# Designing a helical minibinder against EspC

The target was EspC from Nocardioides, an excreted protein associated with type VII (ESX) secretion.

Target sequence: MSYEVQCQTLRTHAQLWNGHADDASAARTTIDPAIGDGDAFGWLAGLNQVSDYYNTWTNAMGVALDDAEKCCRYLNAALVSTANDYDDSDQTVATEMATLDRMIEAS

Starting binder, 90 residues in three helices: SKKLLKRLKKFKKNFVKKKKSYEAYQEMFQKMMEEAAEEFEEDDDSEEAAKERIAKIEAMKEAILVFLKIVLTDFEETEEMLEELAEEEE

The site was a long, mostly helical surface. Target residues F41, Y53, Y54 and W57 clustered toward one end, M61 and L65 lay midway, and W17, Y74 and L75 lay toward the other end. All structures and binding changes were computed, not measured in the lab.

Each mutant was built on and compared with the best design so far, called the reference. Mutations always refer to the binder.

## 1. F40->V

For the F40->V mutant, expected binding was on par with the reference's. The loop phenylalanine had rested on target W43 and L44, whereas the smaller valine reached only L44. The ring's contact with W43 therefore seemed dispensable. The starting design remained the reference.

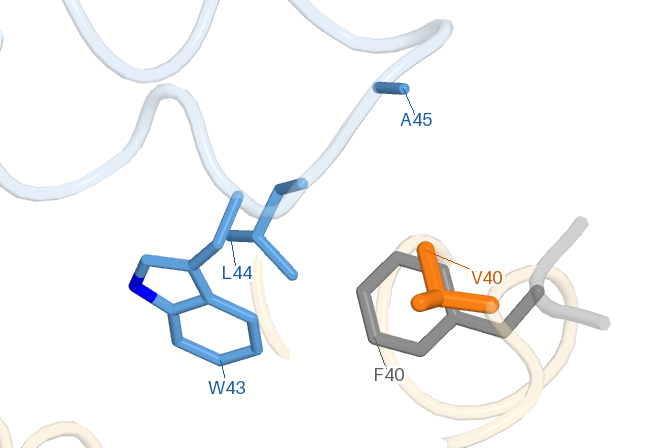
F40->V near target W43, L44 and A45, with the old side chain gray, the new one orange and target residues blue. Only one of the repeated predictions is pictured each time, with dashes for its possible hydrogen bonds; the text counts only contacts that most of the models share.

## 2. L8->F and F67->V

Introduced together, L8->F and F67->V were a setback for predicted binding. In helix 1, F8 settled against target W17 and L75, where leucine had only grazed L75. In helix 2, F67 had covered target H20, D23, A24 and L65, but valine retained just A24. That lost coverage may have been the cost, although neither mutation was tried alone.

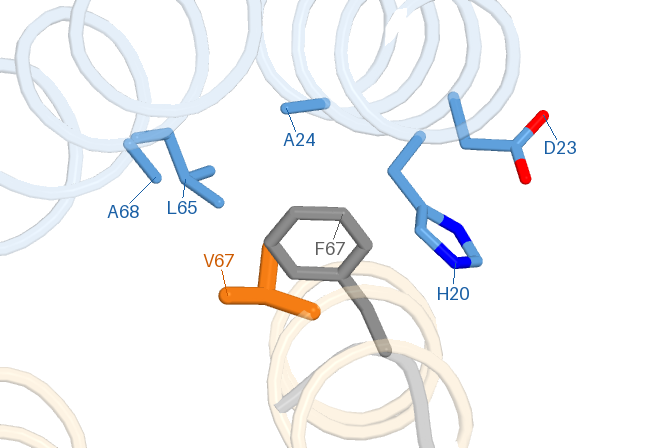
F67->V beside target H20, D23, A24, L65 and A68.

## 3. A49->L

Where A49->L was made, modelled affinity was preserved. Neither side chain at this helix 2 position held a lasting contact with the target, so the added hydrophobic surface apparently went unused.

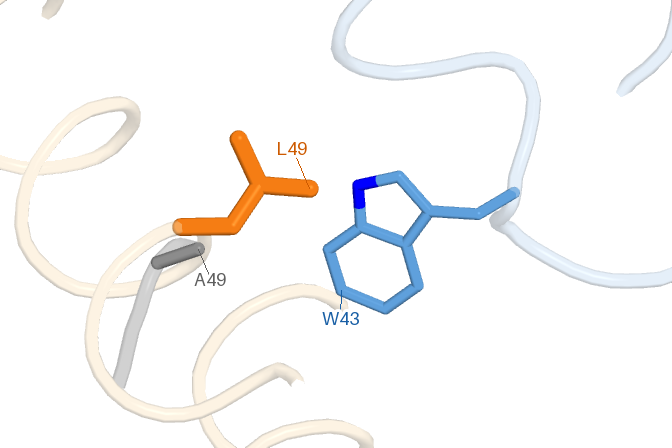
A49->L near target W43, with the old binder overlaid on the new pose.

## 4. L8->V and V71->D

With L8->V and V71->D, the binder's predicted grip was tighter than before. Position 8 still only brushed target L75. V71, in the loop between helices 2 and 3, had leaned on target W17 and H20, and aspartate gave up those contacts.

The pose shifted: binder L4 gained target Y74, binder M32 gained Y54 and binder R53 gained W43, while some helix 1 contacts disappeared. A carboxylate is costly to bury, so D71 may have encouraged a different seating, but its effect was not separated from that of V8. Both mutations were carried into the new reference.

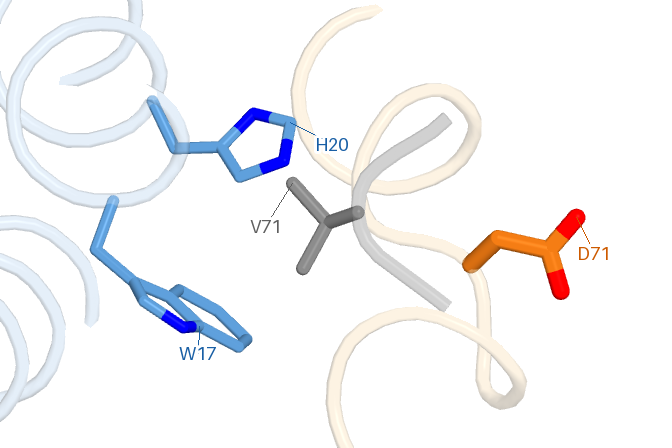
V71->D with target W17 and H20.

## 5. F11->M and A63->L

The mutant carrying F11->M and A63->L was predicted to come out behind the reference. In helix 1, methionine kept the ring's partners, target C71, Y74 and L75. In helix 2, position 63 exchanged target M61 for A27, I31 and L65. A flexible methionine may have fitted less well than a flat ring, or leucine may have crowded a close approach between helices.

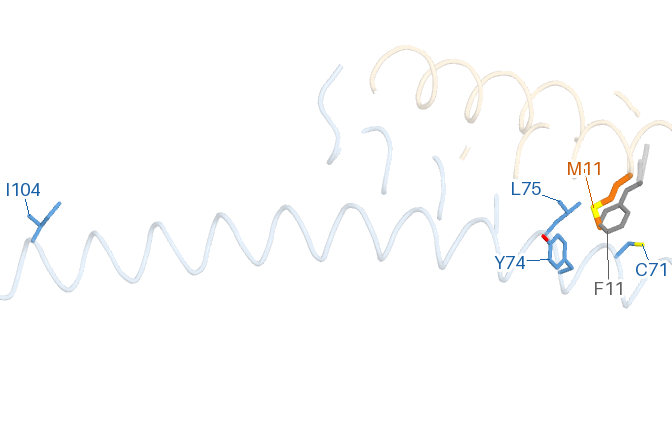
F11->M among target C71, Y74, L75 and I104.

## 6. A24->Y and E39->V

For A24->Y with E39->V, expected binding matched the reference's. In helix 1, binder A24 had skimmed target W57 and binder E39 had lain against target W43. Neither replacement engaged the target consistently, suggesting that both positions were peripheral.

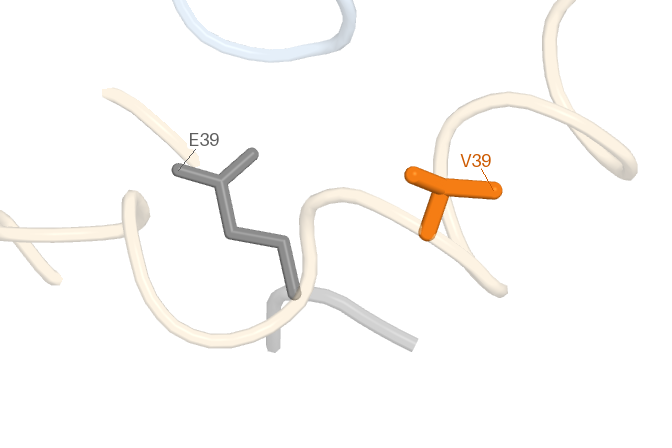
E39->V, with the old binder overlaid on the new pose and no target residue near enough to draw.

## 7. L4->V and E35->A

Introduced into helix 1, L4->V and E35->A were neutral for computed binding. Position 4 kept target A78 and traded Y74 for M97, while shortening E35 removed its contact with target L44. The start of the helix seemed to accept a smaller aliphatic side chain, but the pair was not kept.

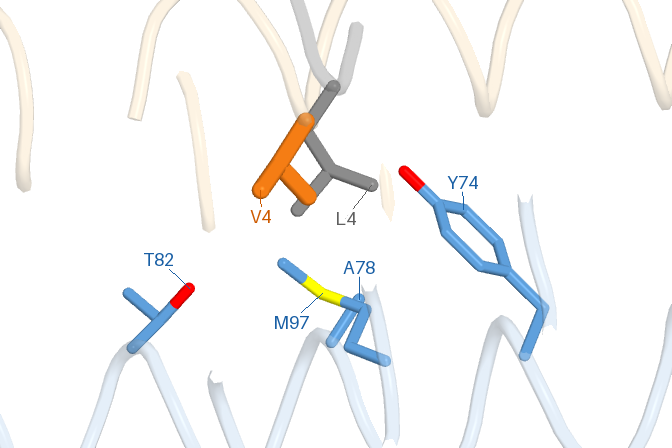
L4->V near target Y74, A78, T82 and M97.

## 8. Y22->L

Where Y22->L was made, predicted affinity climbed. Midway along helix 1, tyrosine had contacted only target M61, whereas leucine nestled against A60, M61 and A64. About a turn away, binder Y25 gained target Y53, T56 and A60.

A patch of alanine and methionine offers a hydroxyl little, and compact, nonpolar leucine probably let the helices fit together better. This mutant became the reference.

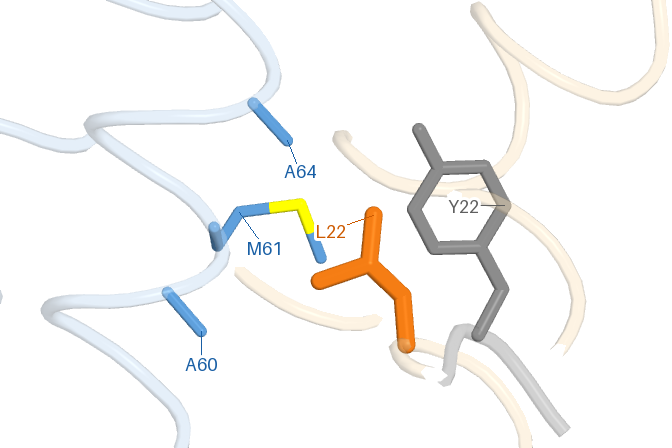
Y22->L against target A60, M61 and A64.

## 9. S21->K and Y25->F

With S21->K and Y25->F, the modelled grip was no tighter or looser than before. Position 21 in helix 1 had no stable target partner with either residue. Phenylalanine at 25 covered target Y53, T56, W57 and A60 just as tyrosine had, suggesting that the ring did the packing.

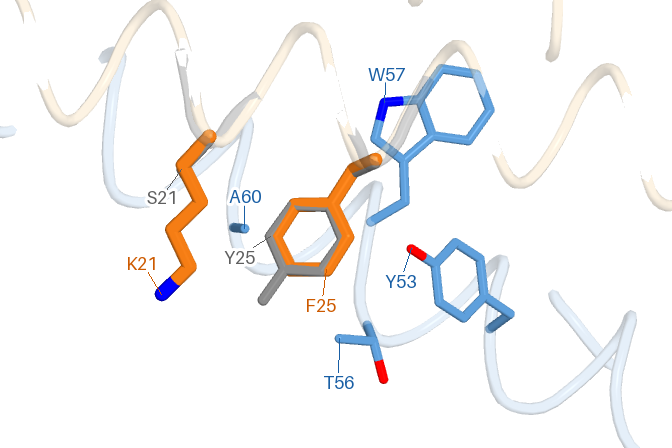
Y25->F and S21->K with target Y53, T56, W57 and A60.

## 10. E84->Y

E84->Y was expected to come out level with the reference. The glutamate in helix 3 had made no lasting target contact, and tyrosine merely brushed target M1 and Q6. Such a glancing touch probably buried too little of the ring to matter.

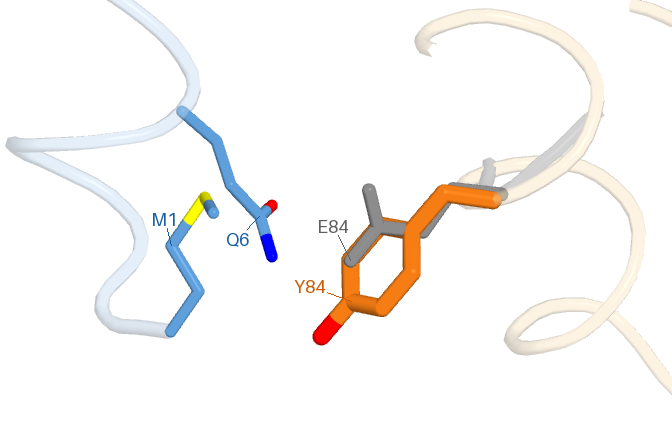
E84->Y near target M1 and Q6.

## 11. Y25->F

For Y25->F alone, predicted binding was on par with the reference's. The ring again lay on target Y53, T56, W57 and A60, although binder L22 lost target A64. Without the accompanying lysine of mutant 9, this gave more direct evidence that the hydroxyl was optional. The reference kept tyrosine.

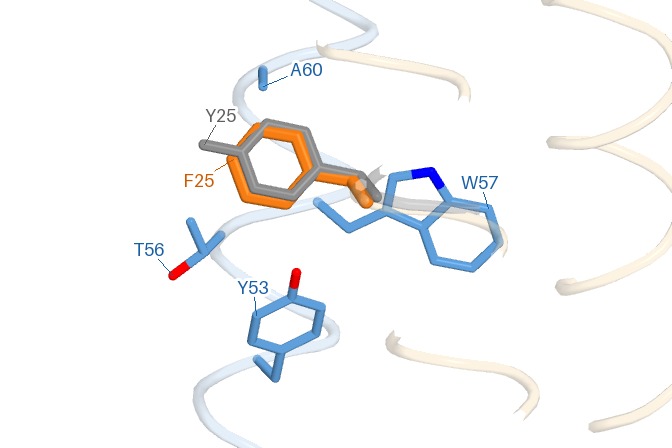
Y25->F against target Y53, T56, W57 and A60.

## 12. F29->Y

Introduced into helix 1, F29->Y was a setback for modelled binding. Phenylalanine had sat among target F41, V50, Y53, Y54 and W57. Tyrosine lost F41 and Y53, and the binder's neighboring Y25 and M33 also lost contacts. Unlike position 25, this enclosed site apparently could not accommodate a hydroxyl, which needs both room and a hydrogen-bond partner when buried.

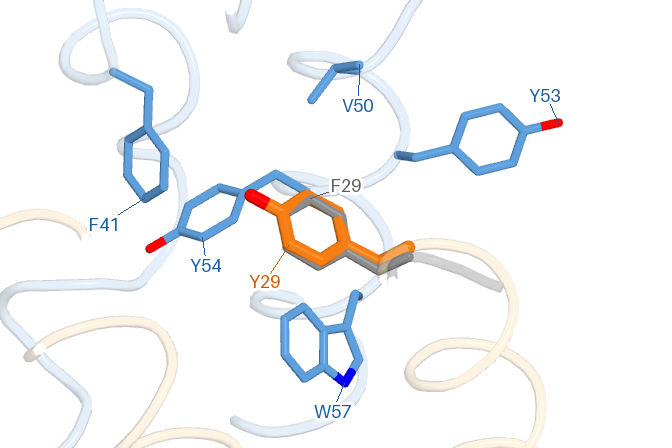
F29->Y among target F41, V50, Y53, Y54 and W57.

## 13. E88->A

Where E88->A was made, computed affinity held steady. Near the end of helix 3, the glutamate had only grazed target Q6, and alanine had no regular partner. There was probably little interaction to lose.

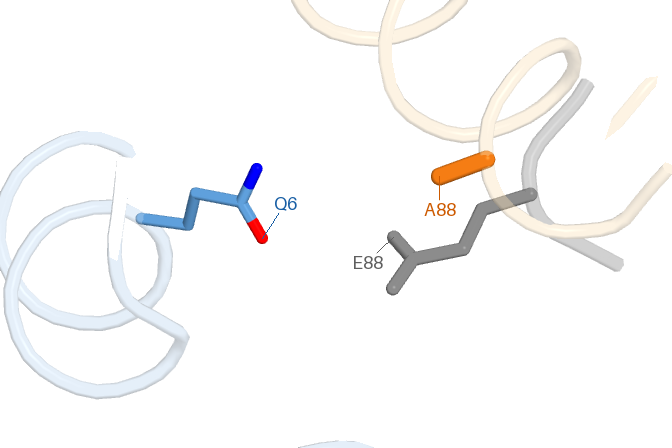
E88->A beside target Q6.

## 14. F29->Y and A59->D

With F29->Y and A59->D, the predicted grip was looser than before. Of the target cluster around position 29, tyrosine retained only W57. In helix 2, aspartate met target T30, where alanine had lightly touched I31. Since F29->Y had already been unfavorable alone, it was the likelier cause, and the aspartate did not rescue it.

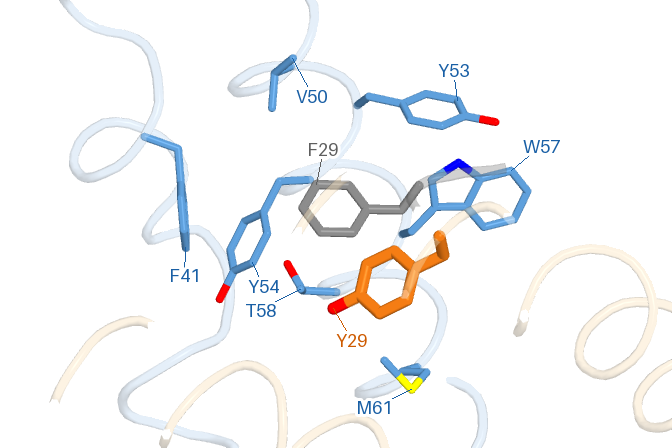
F29->Y with target F41, V50, Y53, Y54, W57, T58 and M61.

## 15. A50->L

A50->L was predicted to finish level with the reference. Neither alanine nor leucine at this helix 2 position stayed in contact with the target. As at neighboring position 49, extra bulk seemed to have nothing to rest against.

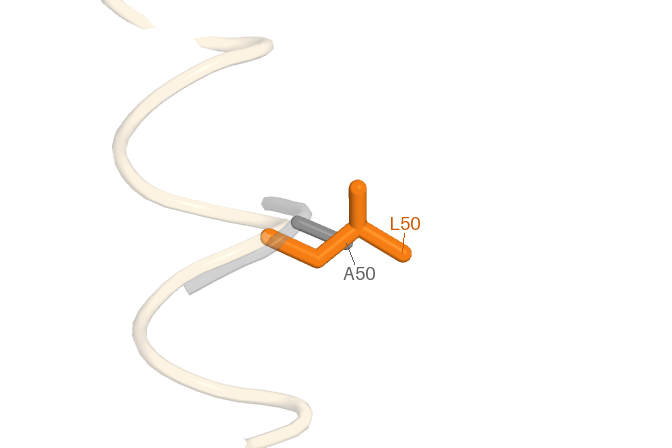
A50->L, with no target residue close enough to show.

## 16. F11->Y and L85->V

For F11->Y with L85->V, expected binding was weaker than the reference's. Tyrosine kept target Y74 and I104 and formed a hydrogen bond to D101, but lost C71 and L75. In helix 3, valine kept target Y86 and exchanged L10 for T82. The new hydrogen bond apparently did not repay the lost hydrophobic packing, though either mutation could have been responsible.

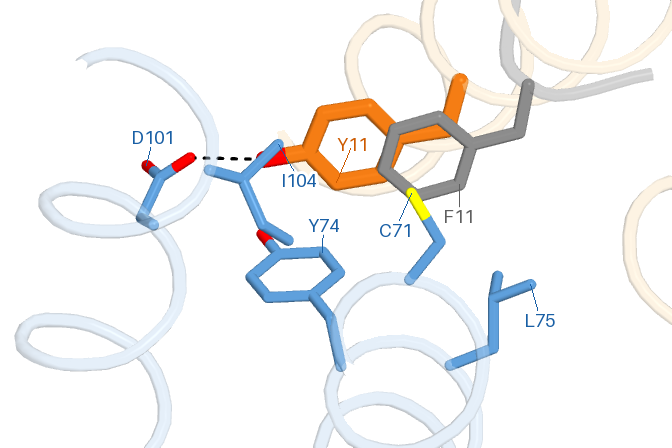
F11->Y among target C71, Y74, L75, D101 and I104.

## 17. L68->Y

Introduced near the end of helix 2, L68->Y was an improvement for predicted binding. Neither residue held a steady contact with the target. Elsewhere, binder R7 lost its salt bridges to target D101 and E105, and binder F11 lost target I104, as in several neutral mutants. The contacts did not explain the gain, though an effect on the binder's own fold was possible. This mutant became the reference.

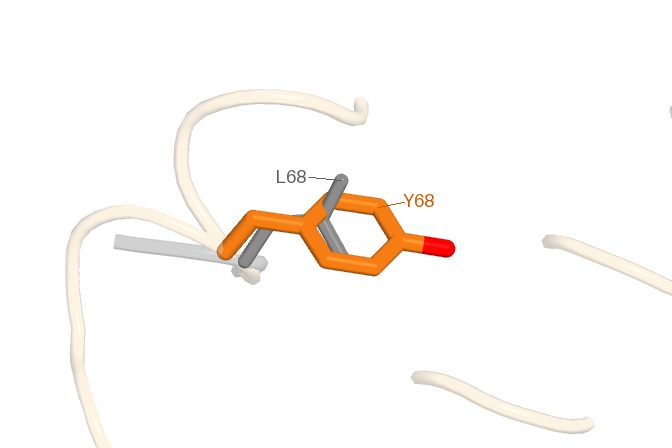
L68->Y, with no target residue near enough to draw.

## 18. V8->I

Where V8->I was made, modelled affinity was preserved. The extra carbon turned a light touch on target L75 into fuller packing. Helix 3 also gained contacts, while binder I70 lost target W17, so the changes may have offset each other. Valine was retained.

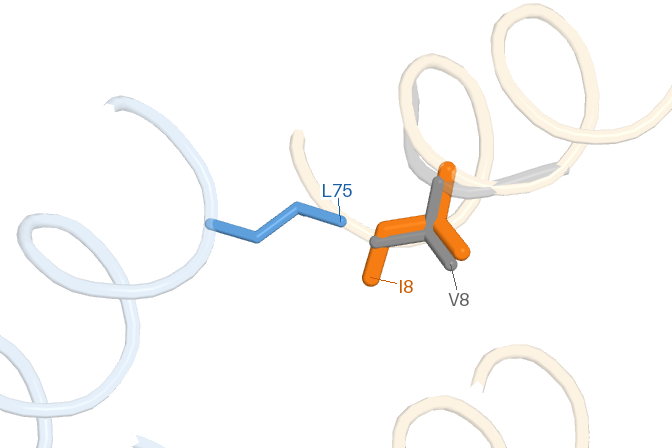
V8->I beside target L75.

## 19. E89->R

The E89->R mutant's computed grip was about the same as before. At the end of helix 3, arginine lay against target Y86, which glutamate had scarcely reached. Helix ends are often mobile and exposed, which may explain why even a charge reversal mattered so little.

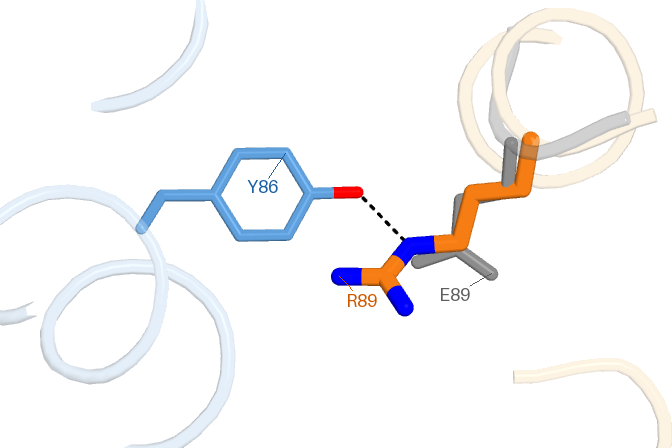
E89->R beside target Y86.

## The final design

The best design was mutant 17, carrying L8->V, Y22->L, L68->Y and V71->D. Its predicted binding was far better than the starting design's, and its interface was modelled with confidence.

Final sequence: SKKLLKRVKKFKKNFVKKKKSLEAYQEMFQKMMEEAAEEFEEDDDSEEAAKERIAKIEAMKEAILVFYKIDLTDFEETEEMLEELAEEEE

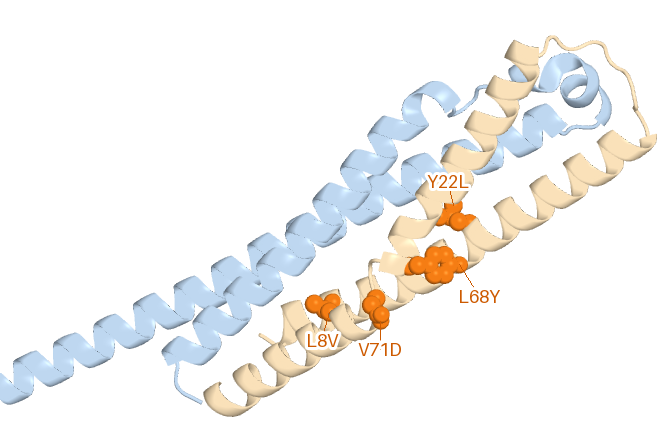
The final complex, with the target pale blue, the binder pale orange and side chains that differ from the start as orange spheres.

## What this target wants from a binder

The predictions favored a long hydrophobic face with side chains sized to each patch. On binder helix 1, that meant phenylalanine at 29 in the target's aromatic cluster, either phenylalanine or tyrosine at 25, and leucine at 22 against target A60, M61 and A64. Binder F11 covered target C71, Y74 and L75.

Binder M60, V66 and F67 continued this face along helix 2, as did M81 and L85 along helix 3. In the loop between them, binder I70 lay on target W17 and H20, the original partners of V71. Polar contacts included salt bridges from binder K18, K56 and K69 to target D67, D37 and D23, respectively, and hydrogen bonds from binder D74 and T78 around target H13, W17 and H20, though these were not probed by mutation. The predictions also favored binder V8 with D71, as a pair, and Y68, for reasons that remained unclear.

The clearest thing to avoid was tyrosine at binder position 29. Replacing F11, enlarging A63 and shrinking F67 or L85 also called for caution, although each was tried only alongside another mutation. Added bulk at peripheral binder positions such as 49, 50 and 84 brought no predicted benefit.